# Fitting a minibinder to profilin

How can a small helical protein cover a surface that mixes oily side chains with charged ones? On this profilin, an actin-binding protein from Anaeramoeba flamelloides, the site spans strands and a helix where methionine and leucine lie among arginine, lysine and glutamate.

Target sequence: MSWQEYLNNNLVNTGTVSSACILSLTGEMYASSEDFSLSSGEGHKLVQAFEDYTTILATGFYVSEQKFMVSRAEQNMILGRAGEKGIICIKTNQTIVVGIYNENTLEALKSVKKLAGYLTKQEY

Starting binder, 87 residues: DREIEFLMQDLMAAPLFDVDDEDEAAAILEDPDFQRRVLRRFDRRYRRLRRRYGDRLSRQEIVERLARVMERMKSRERAAAFERGNQ

In silico complex, binder last:
């Protein structure tokens, strides 16, 4: 199963997120939904954010040139907000799964968690 | 305005990360100890972010908004559980 098939089948097609991607731990895009893009350096900075939560809690972080302020950060999970848009980032051993959503945090979180868990079971 | 309620939703959703059952999630949202923990986390995060939101809300208004957000999330979880049980 390709990276794009993982993303589409387990996250995008659930309808719980408006856009999504899977990143490598170097910040490169393994797969993305059609509406998701990263500007140069955003992927790498997001990977670095998982190493230094103190900084992103103060400054936020950028995805698709949108600044998200952090609402919650834990060892492998970052939740952020940009107005009505929410973002969920979950790190696995070899990836970061990212979903952007508009309304239901818990519904979106369950979907992103499910894909991240599936990738973990596949040793990613 | 709405941003405050989204912050509250995020703070409630994160600790429910490992709870797969919708009825269990709804029960946790009703737990007064959980509600108090979320309020403490909100107070800390709101104080840090208050230049963005200002000091426009009283403590009573914060508590009332938190209760509304919790009720909406609980209702969504119970609705999801009901639909699952009807399949």
């Amino acid at each position: 199963m390709s990276w794009q098939e993982y993303l589409n089948n387990n996250l995008v097609n659930t309808g719980t997120v408006s856009s999504a991607c899977i990143l490598s731990l170097t910040g490169e895009m393994y797969a993305s939904s059609e509406d998701f893009s990263l500007s140069s350096g955003e992927g790498h900075k997001l990977v670095q954010a998982f190493e230094d939560y103190t900084t992103i809690l103060a400054t936020g972080f950028y995805v698709s040139e949108q600044k998200f302020m952090v609402s919650r950060a834990e060892q492998n999970m970052i939740l952020g907000r940009a107005g009505e848009k929410g973002i969920i980032c979950i790190k696995t051993n070899q990836t970061i799964v990212v979903g952007i959503y508009n309304e239901n945090t818990l519904e979106a979180l369950k979907s992103v968690k499910k894909l991240a868990g599936y990738l973990t079971k596949q040793e990613y | 305005d709405r941003e405050i309620e989204f912050l509250m939703q995020d703070l409630m959703a994160a600790p429910l990360f490992d709870v797969d059952d919708e009825d269990e999630a709804a029960a946790i949202l009703e737990d007064p100890d959980f509600q108090r923990r979320v309020l403490r986390r909100f107070d800390r995060r709101y104080r840090r972010l208050r230049r963005r939101y200002g000091d426009r809300l009283s403590r009573q208004e914060i508590v009332e908004r938190l209760a509304r957000v919790m009720e909406r999330m609980k209702s969504r979880e119970r609705a999801a559980a009901f639909e699952r049980g009807n399949q």

Every structure and outcome here comes from computational prediction, with no assay behind it. Each step mutates the reference, the best binder so far. Target residues are marked as such; all others are the binder's.

## Step 1

Is predicted binding worse or better with histidine in place of Leu16, alanine for Arg41, tryptophan for Arg52 and lysine for Arg76? Far worse, with no reliable pose. Leu16 in helix 1 rests on target Leu106, an oily contact that polar histidine may suit poorly, though the four mutations cannot be separated.

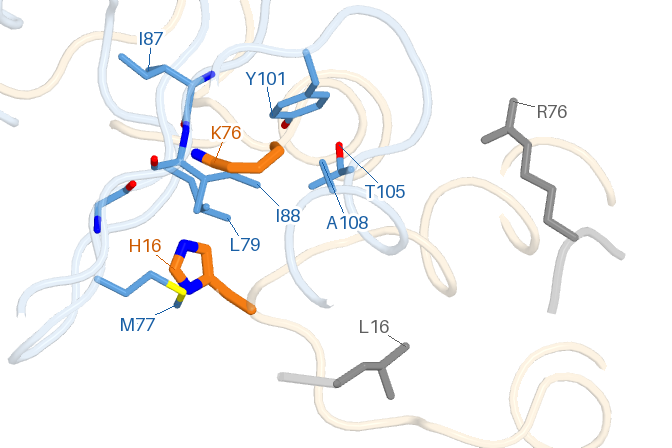
His16 and Lys76 are overlaid on the reference pose near target Tyr101 and Thr105, with old side chains gray, new ones orange and target residues blue. In every panel, a dashed line is a polar contact in that particular model; the discussion ignores those that don't recur across predictions.

## Step 2

What verdict would you give arginine in place of Phe6, glutamate for Arg41 and glutamine for Arg45? Strongly unfavourable; predicted binding falls and the pose is uncertain. Phe6 in helix 1 lies against target Arg81 and Glu84, so arginine here might be repelled by the former.

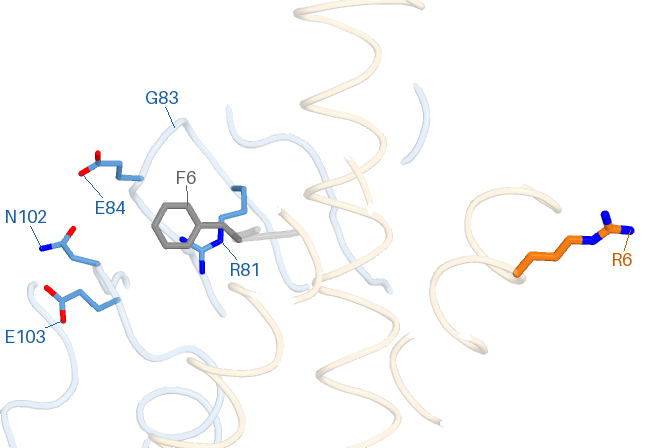
Arginine in place of Phe6 is overlaid near target Arg81 and Glu84.

## Step 3

Does a variant with serine in place of both Asp20 and Arg41, histidine for Arg45 and methionine for Arg48 lose predicted affinity? Yes, and its placement is unclear. Serine cannot keep the salt bridge from loop residue Asp20 to target Lys113. Arg45 and Arg48 in helix 3 only graze the target.

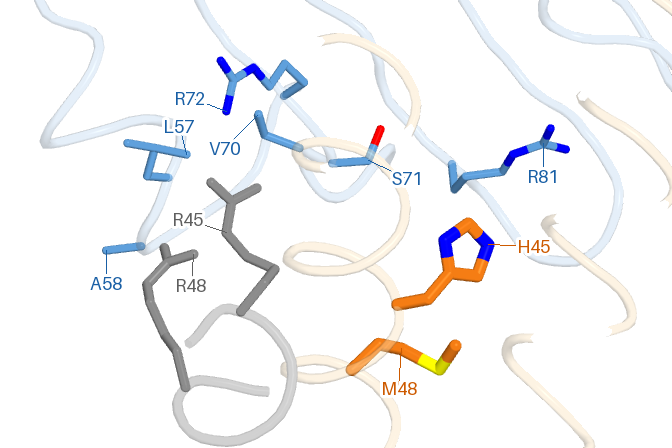
His45 and Met48 are overlaid near target Leu57, Val70 and Ser71.

## Step 4

Is modelled binding worse or better with isoleucine in place of Phe17, glycine for Glu22 and lysine for Arg76? Neither; it is about unchanged. Phe17, in helix 1, touches target Met77, Ile90, Leu109 and Lys113; smaller isoleucine reaches only the last two. The Asp20 salt bridge goes, but Val19 gains a backbone hydrogen bond to target Lys110, perhaps compensating.

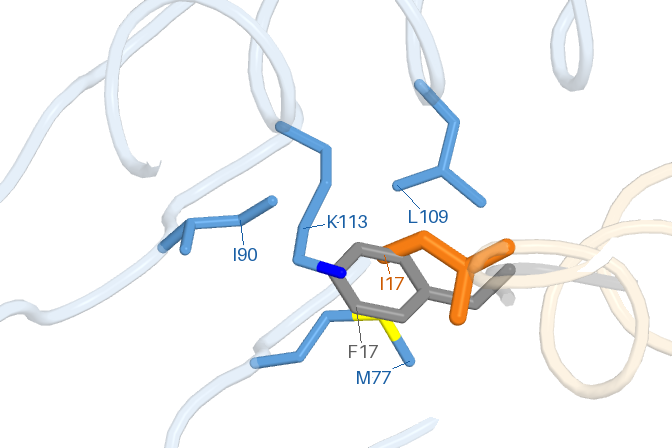
Isoleucine in place of Phe17 appears with target Met77, Ile90, Leu109 and Lys113.

## Step 5

How would you judge tyrosine in place of Phe17, asparagine for Asp18, isoleucine for Val38 and leucine for Val63? Favourably; predicted binding rises, and this becomes the reference. Tyrosine keeps the ring's contacts except target Ile90, and its hydroxyl may suit the patch's polar rim. Asn18 still skims target Lys113, while residues 38 and 63 make no lasting contact. Gln9 gains a hydrogen bond to target Thr105, and Leu11 meets target Arg72. No single mutation can take the credit.

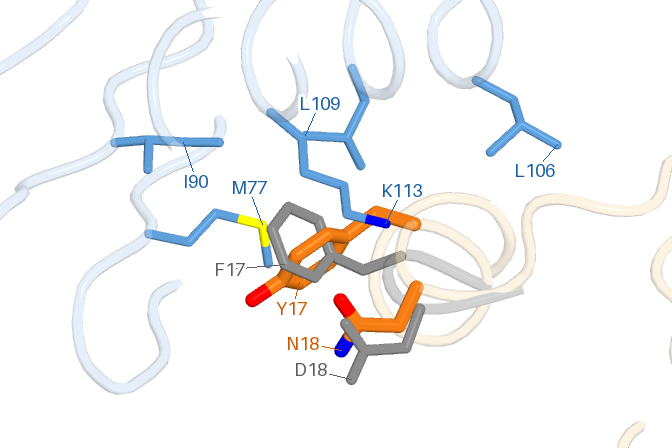
Tyr17 and Asn18 appear with target Met77, Leu109 and Lys113.

## Step 6

Does methionine in place of both Phe6 and Tyr17, with isoleucine for Arg45, cost predicted affinity? Yes, heavily, leaving no dependable pose. Two flat rings give way to flexible chains, and isoleucine cannot make Arg45's hydrogen bonds to the backbone of target Leu57 and Val70.

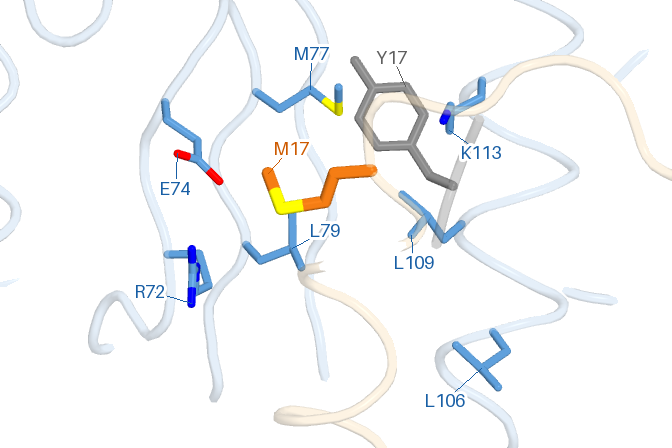
Methionine in place of Tyr17 appears with target Met77, Leu109 and Lys113.

## Step 7

Is computed binding worse or better with isoleucine in place of Asp10, alanine for Tyr17 and tryptophan for Arg48? Far worse, with the pose unresolved. Asp10, in helix 1, hydrogen-bonds to target Ser71, Tyr101 and Thr105 and pairs with target Arg81. Isoleucine offers these partners nothing polar, while alanine probably leaves the patch under Tyr17 uncovered.

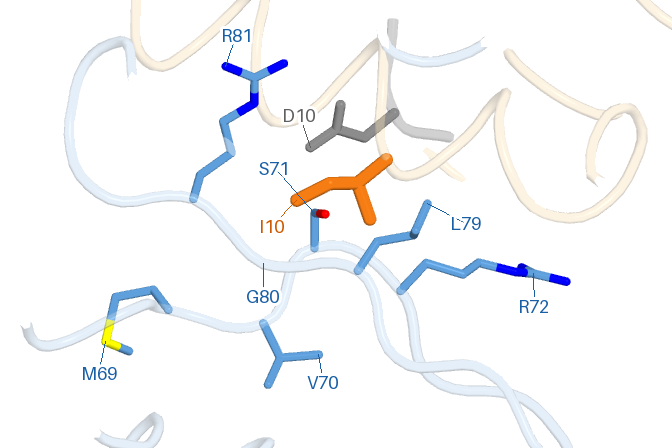
Isoleucine in place of Asp10 is overlaid near target Ser71 and Arg81.

## Step 8

What is your verdict on isoleucine in place of Phe6, alanine for Leu7, and aspartate for both Ala14 and Arg76? Very unfavourable; predicted binding drops and no clear pose emerges. The original residues touch target Arg81, Ser71, Arg72 and Asn104, respectively. Smaller side chains at 6 and 7 may loosen helix 1, and aspartate is a poor helix former.

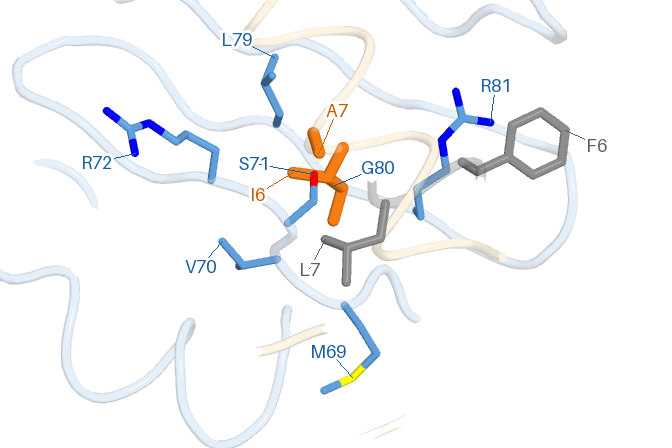
Ile6 and Ala7 are overlaid near target Ser71 and Arg81.

## Step 9

Is predicted affinity lost with methionine in place of both Ala13 and Leu16, and tryptophan for Arg45? Yes, by a wide margin, with no trustworthy pose. Ala13 sits against target Thr105 and Leu106, where a long side chain may not fit. Leu16's packing and Arg45's hydrogen bonds are also at stake.

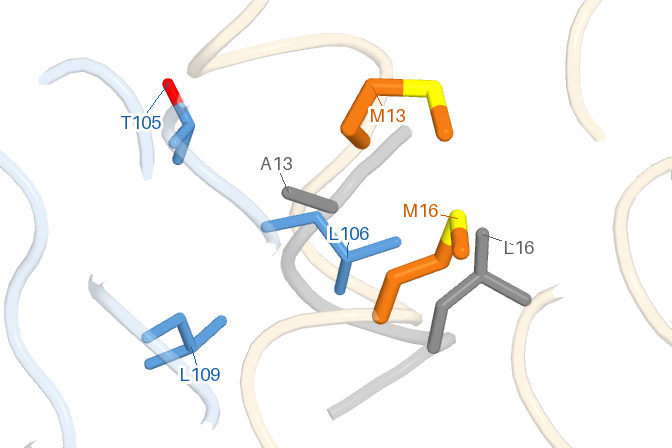
Met13 and Met16 are overlaid near target Thr105, Leu106 and Leu109.

## Step 10

Is predicted binding worse or better with leucine in place of both Phe6 and Arg48, and lysine for Ala13? Much worse, and the pose is uncertain. Lysine brings bulk and charge against target Leu106, a plausible cause, though Phe6's ring is lost too.

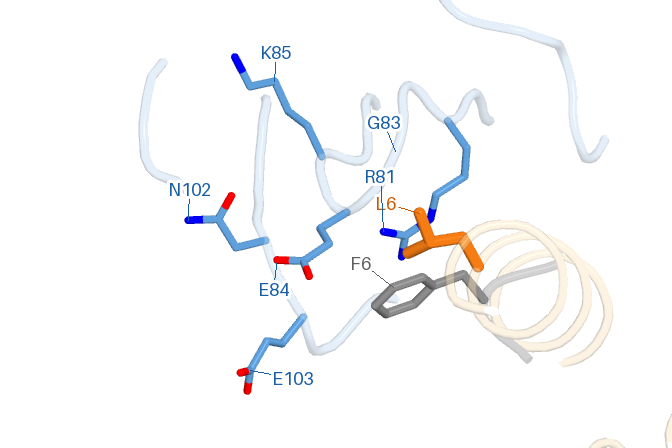
Leucine in place of Phe6 is overlaid near target Arg81 and Glu84.

## Step 11

How would you rate serine in place of Ala13, arginine for Tyr17 and aspartate for Glu77? Very poorly; modelled binding falls, with no settled pose. Serine is small but polar beside target Leu106, and arginine brings like charge toward target Lys113. Shortening Glu77 in helix 4 may break its salt bridge to target Lys110.

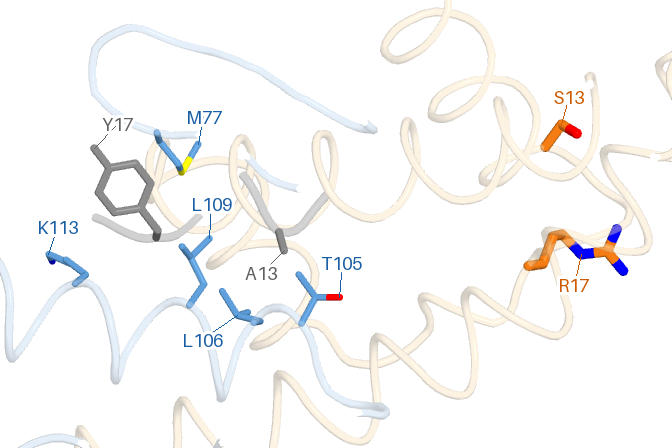
Arg17 and Ser13 are overlaid near target Met77, Leu106 and Lys113.

## Step 12

Does isoleucine in place of Tyr17, with tyrosine for Asn18 and glutamine for Arg45, lower predicted affinity? Yes, sharply, without a reliable pose. Isoleucine is tolerated in step 4, so suspicion also falls on the added bulk at 18, near target Lys113, and on the loss of Arg45's hydrogen bonds.

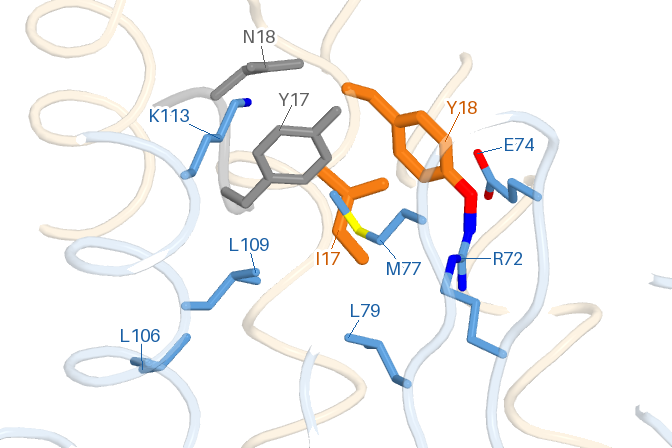
Ile17 and Tyr18 appear with target Glu74, Met77 and Lys113.

## Step 13

Is computed binding worse or better with glutamine in place of Phe6, alanine for Pro15 and glutamate for Arg41? Better, and all three carry forward into the reference. Glutamine still lies against target Arg81 and adds a hydrogen bond to the backbone of target Gly83. Glu41 makes no lasting contact but removes a positive charge near target Arg72, while Ala15 may steady helix 1. Leu11 loses its contact, yet the combination comes out ahead. Glu41 therefore seems an unlikely culprit in step 2.

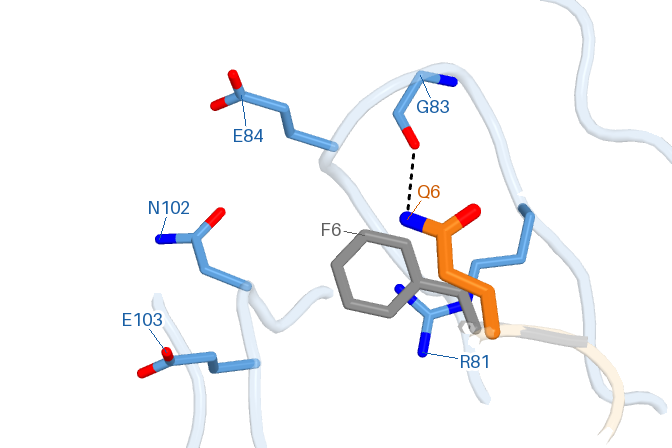
Glutamine in place of Phe6 appears with target Arg81, Gly83 and Glu84.

## Step 14

What verdict suits glutamate in place of Arg2, leucine for Gln6 and methionine for Ala14? Unfavourable; predicted binding goes down. A salt bridge to target Glu84 becomes a pairing of like charges, and leucine loses the hydrogen bond to target Gly83. Met14 reaches beyond target Arg72 to target Glu74, Met77 and Leu79, but that extra packing apparently cannot offset the losses.

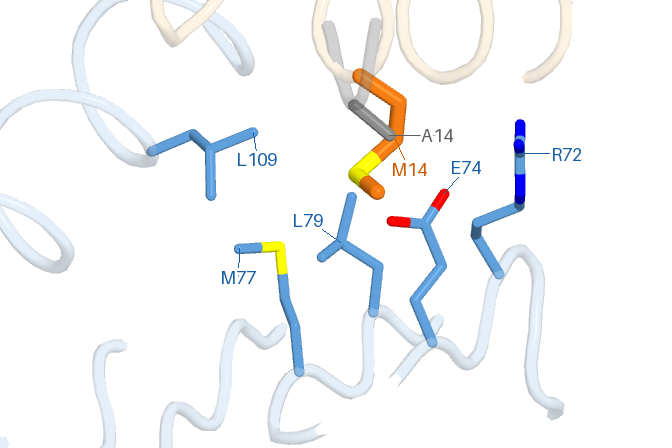
Methionine in place of Ala14 appears with target Arg72, Glu74, Met77 and Leu79.

## Step 15

Does predicted affinity suffer with histidine in place of Gln6, glycine for Asn18, alanine for Arg45 and glutamate for Met73? Yes, greatly, and the placement is unclear. Histidine may miss target Gly83, glycine lacks the side chain with which Asn18 now bonds to target Lys113, and glutamate puts charge where Met73 covers target Leu106.

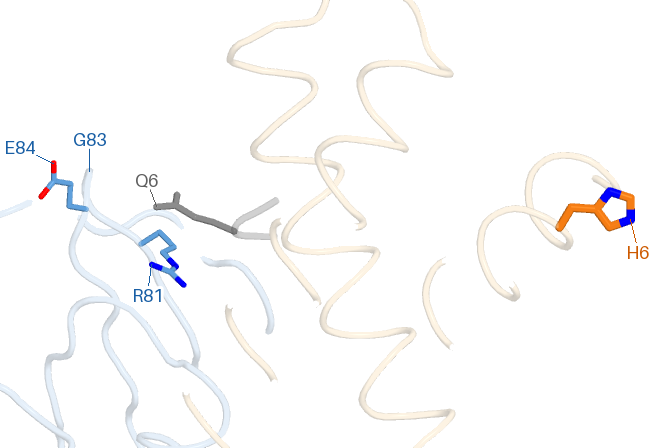
Histidine in place of Gln6 is overlaid near target Arg81 and Gly83.

## Step 16

Is predicted binding worse or better with arginine in place of Asp43, tyrosine for Lys74 and alanine for Arg76? Better, and this becomes the reference. None of the new side chains, in helices 3 and 4, holds a target contact, and Arg76's contact with target Asn104 disappears. The pose shifts: Asp10, Leu11 and Met12 settle against target Arg81, Arg72 and Leu106, respectively, while Leu7's packing and Gln9's bonds to the target backbone go. The contacts do not reveal why.

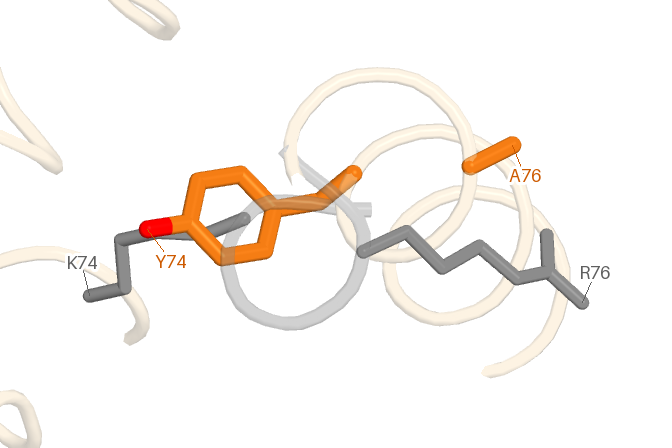
Ala76 and Tyr74 appear with the old binder overlaid on the new pose and no target residue close enough to draw.

## What this profilin asks of a binder

The best design combines steps 5, 13 and 16. Its predicted binding is far better than the start's, and its interface is modelled with confidence.

Final binder: DREIEQLMQDLMAAALYNVDDEDEAAAILEDPDFQRRILREFRRRYRRLRRRYGDRLSRQEILERLARVMERMYSAERAAAFERGNQ

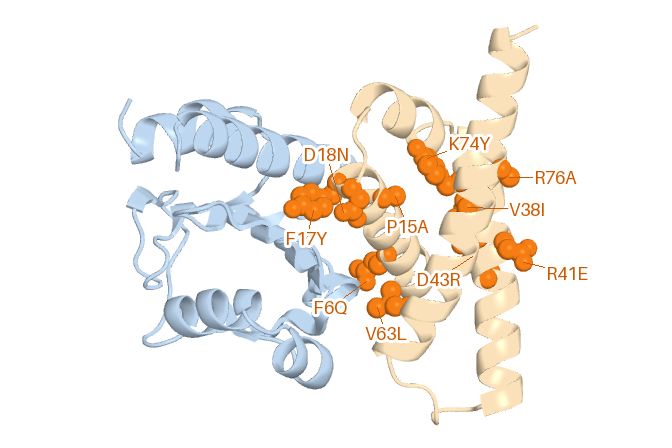
The final complex shows the target in pale blue, the binder in pale orange and mutated side chains as orange spheres.

The predictions favour an interface carried by helix 1. At its polar end, Arg2 pairs with target Glu84, Gln6 hydrogen-bonds to target Gly83, and Asp10 engages target Ser71 and Arg81. Further along, small nonpolar Ala13 and oily Leu16 meet target Leu109, Met12 covers target Leu106, and Tyr17's ring spans target Met77, Ile90, Leu109 and Lys113. In the final pose, Glu22 and Glu30 pair with target Lys113 and Lys110, while Arg59, Gln60 and Leu63 of helix 4 contact the target around Val70 and Ser71.

The predictions discourage like charges facing each other, a nonpolar residue at 10, bulk or polarity at 13, and a tiny or positive side chain at 17. Every variant replacing Arg45 also fares worse, although that residue is not among the final contacts. Because mutations always come in groups, each of these preferences is an inference.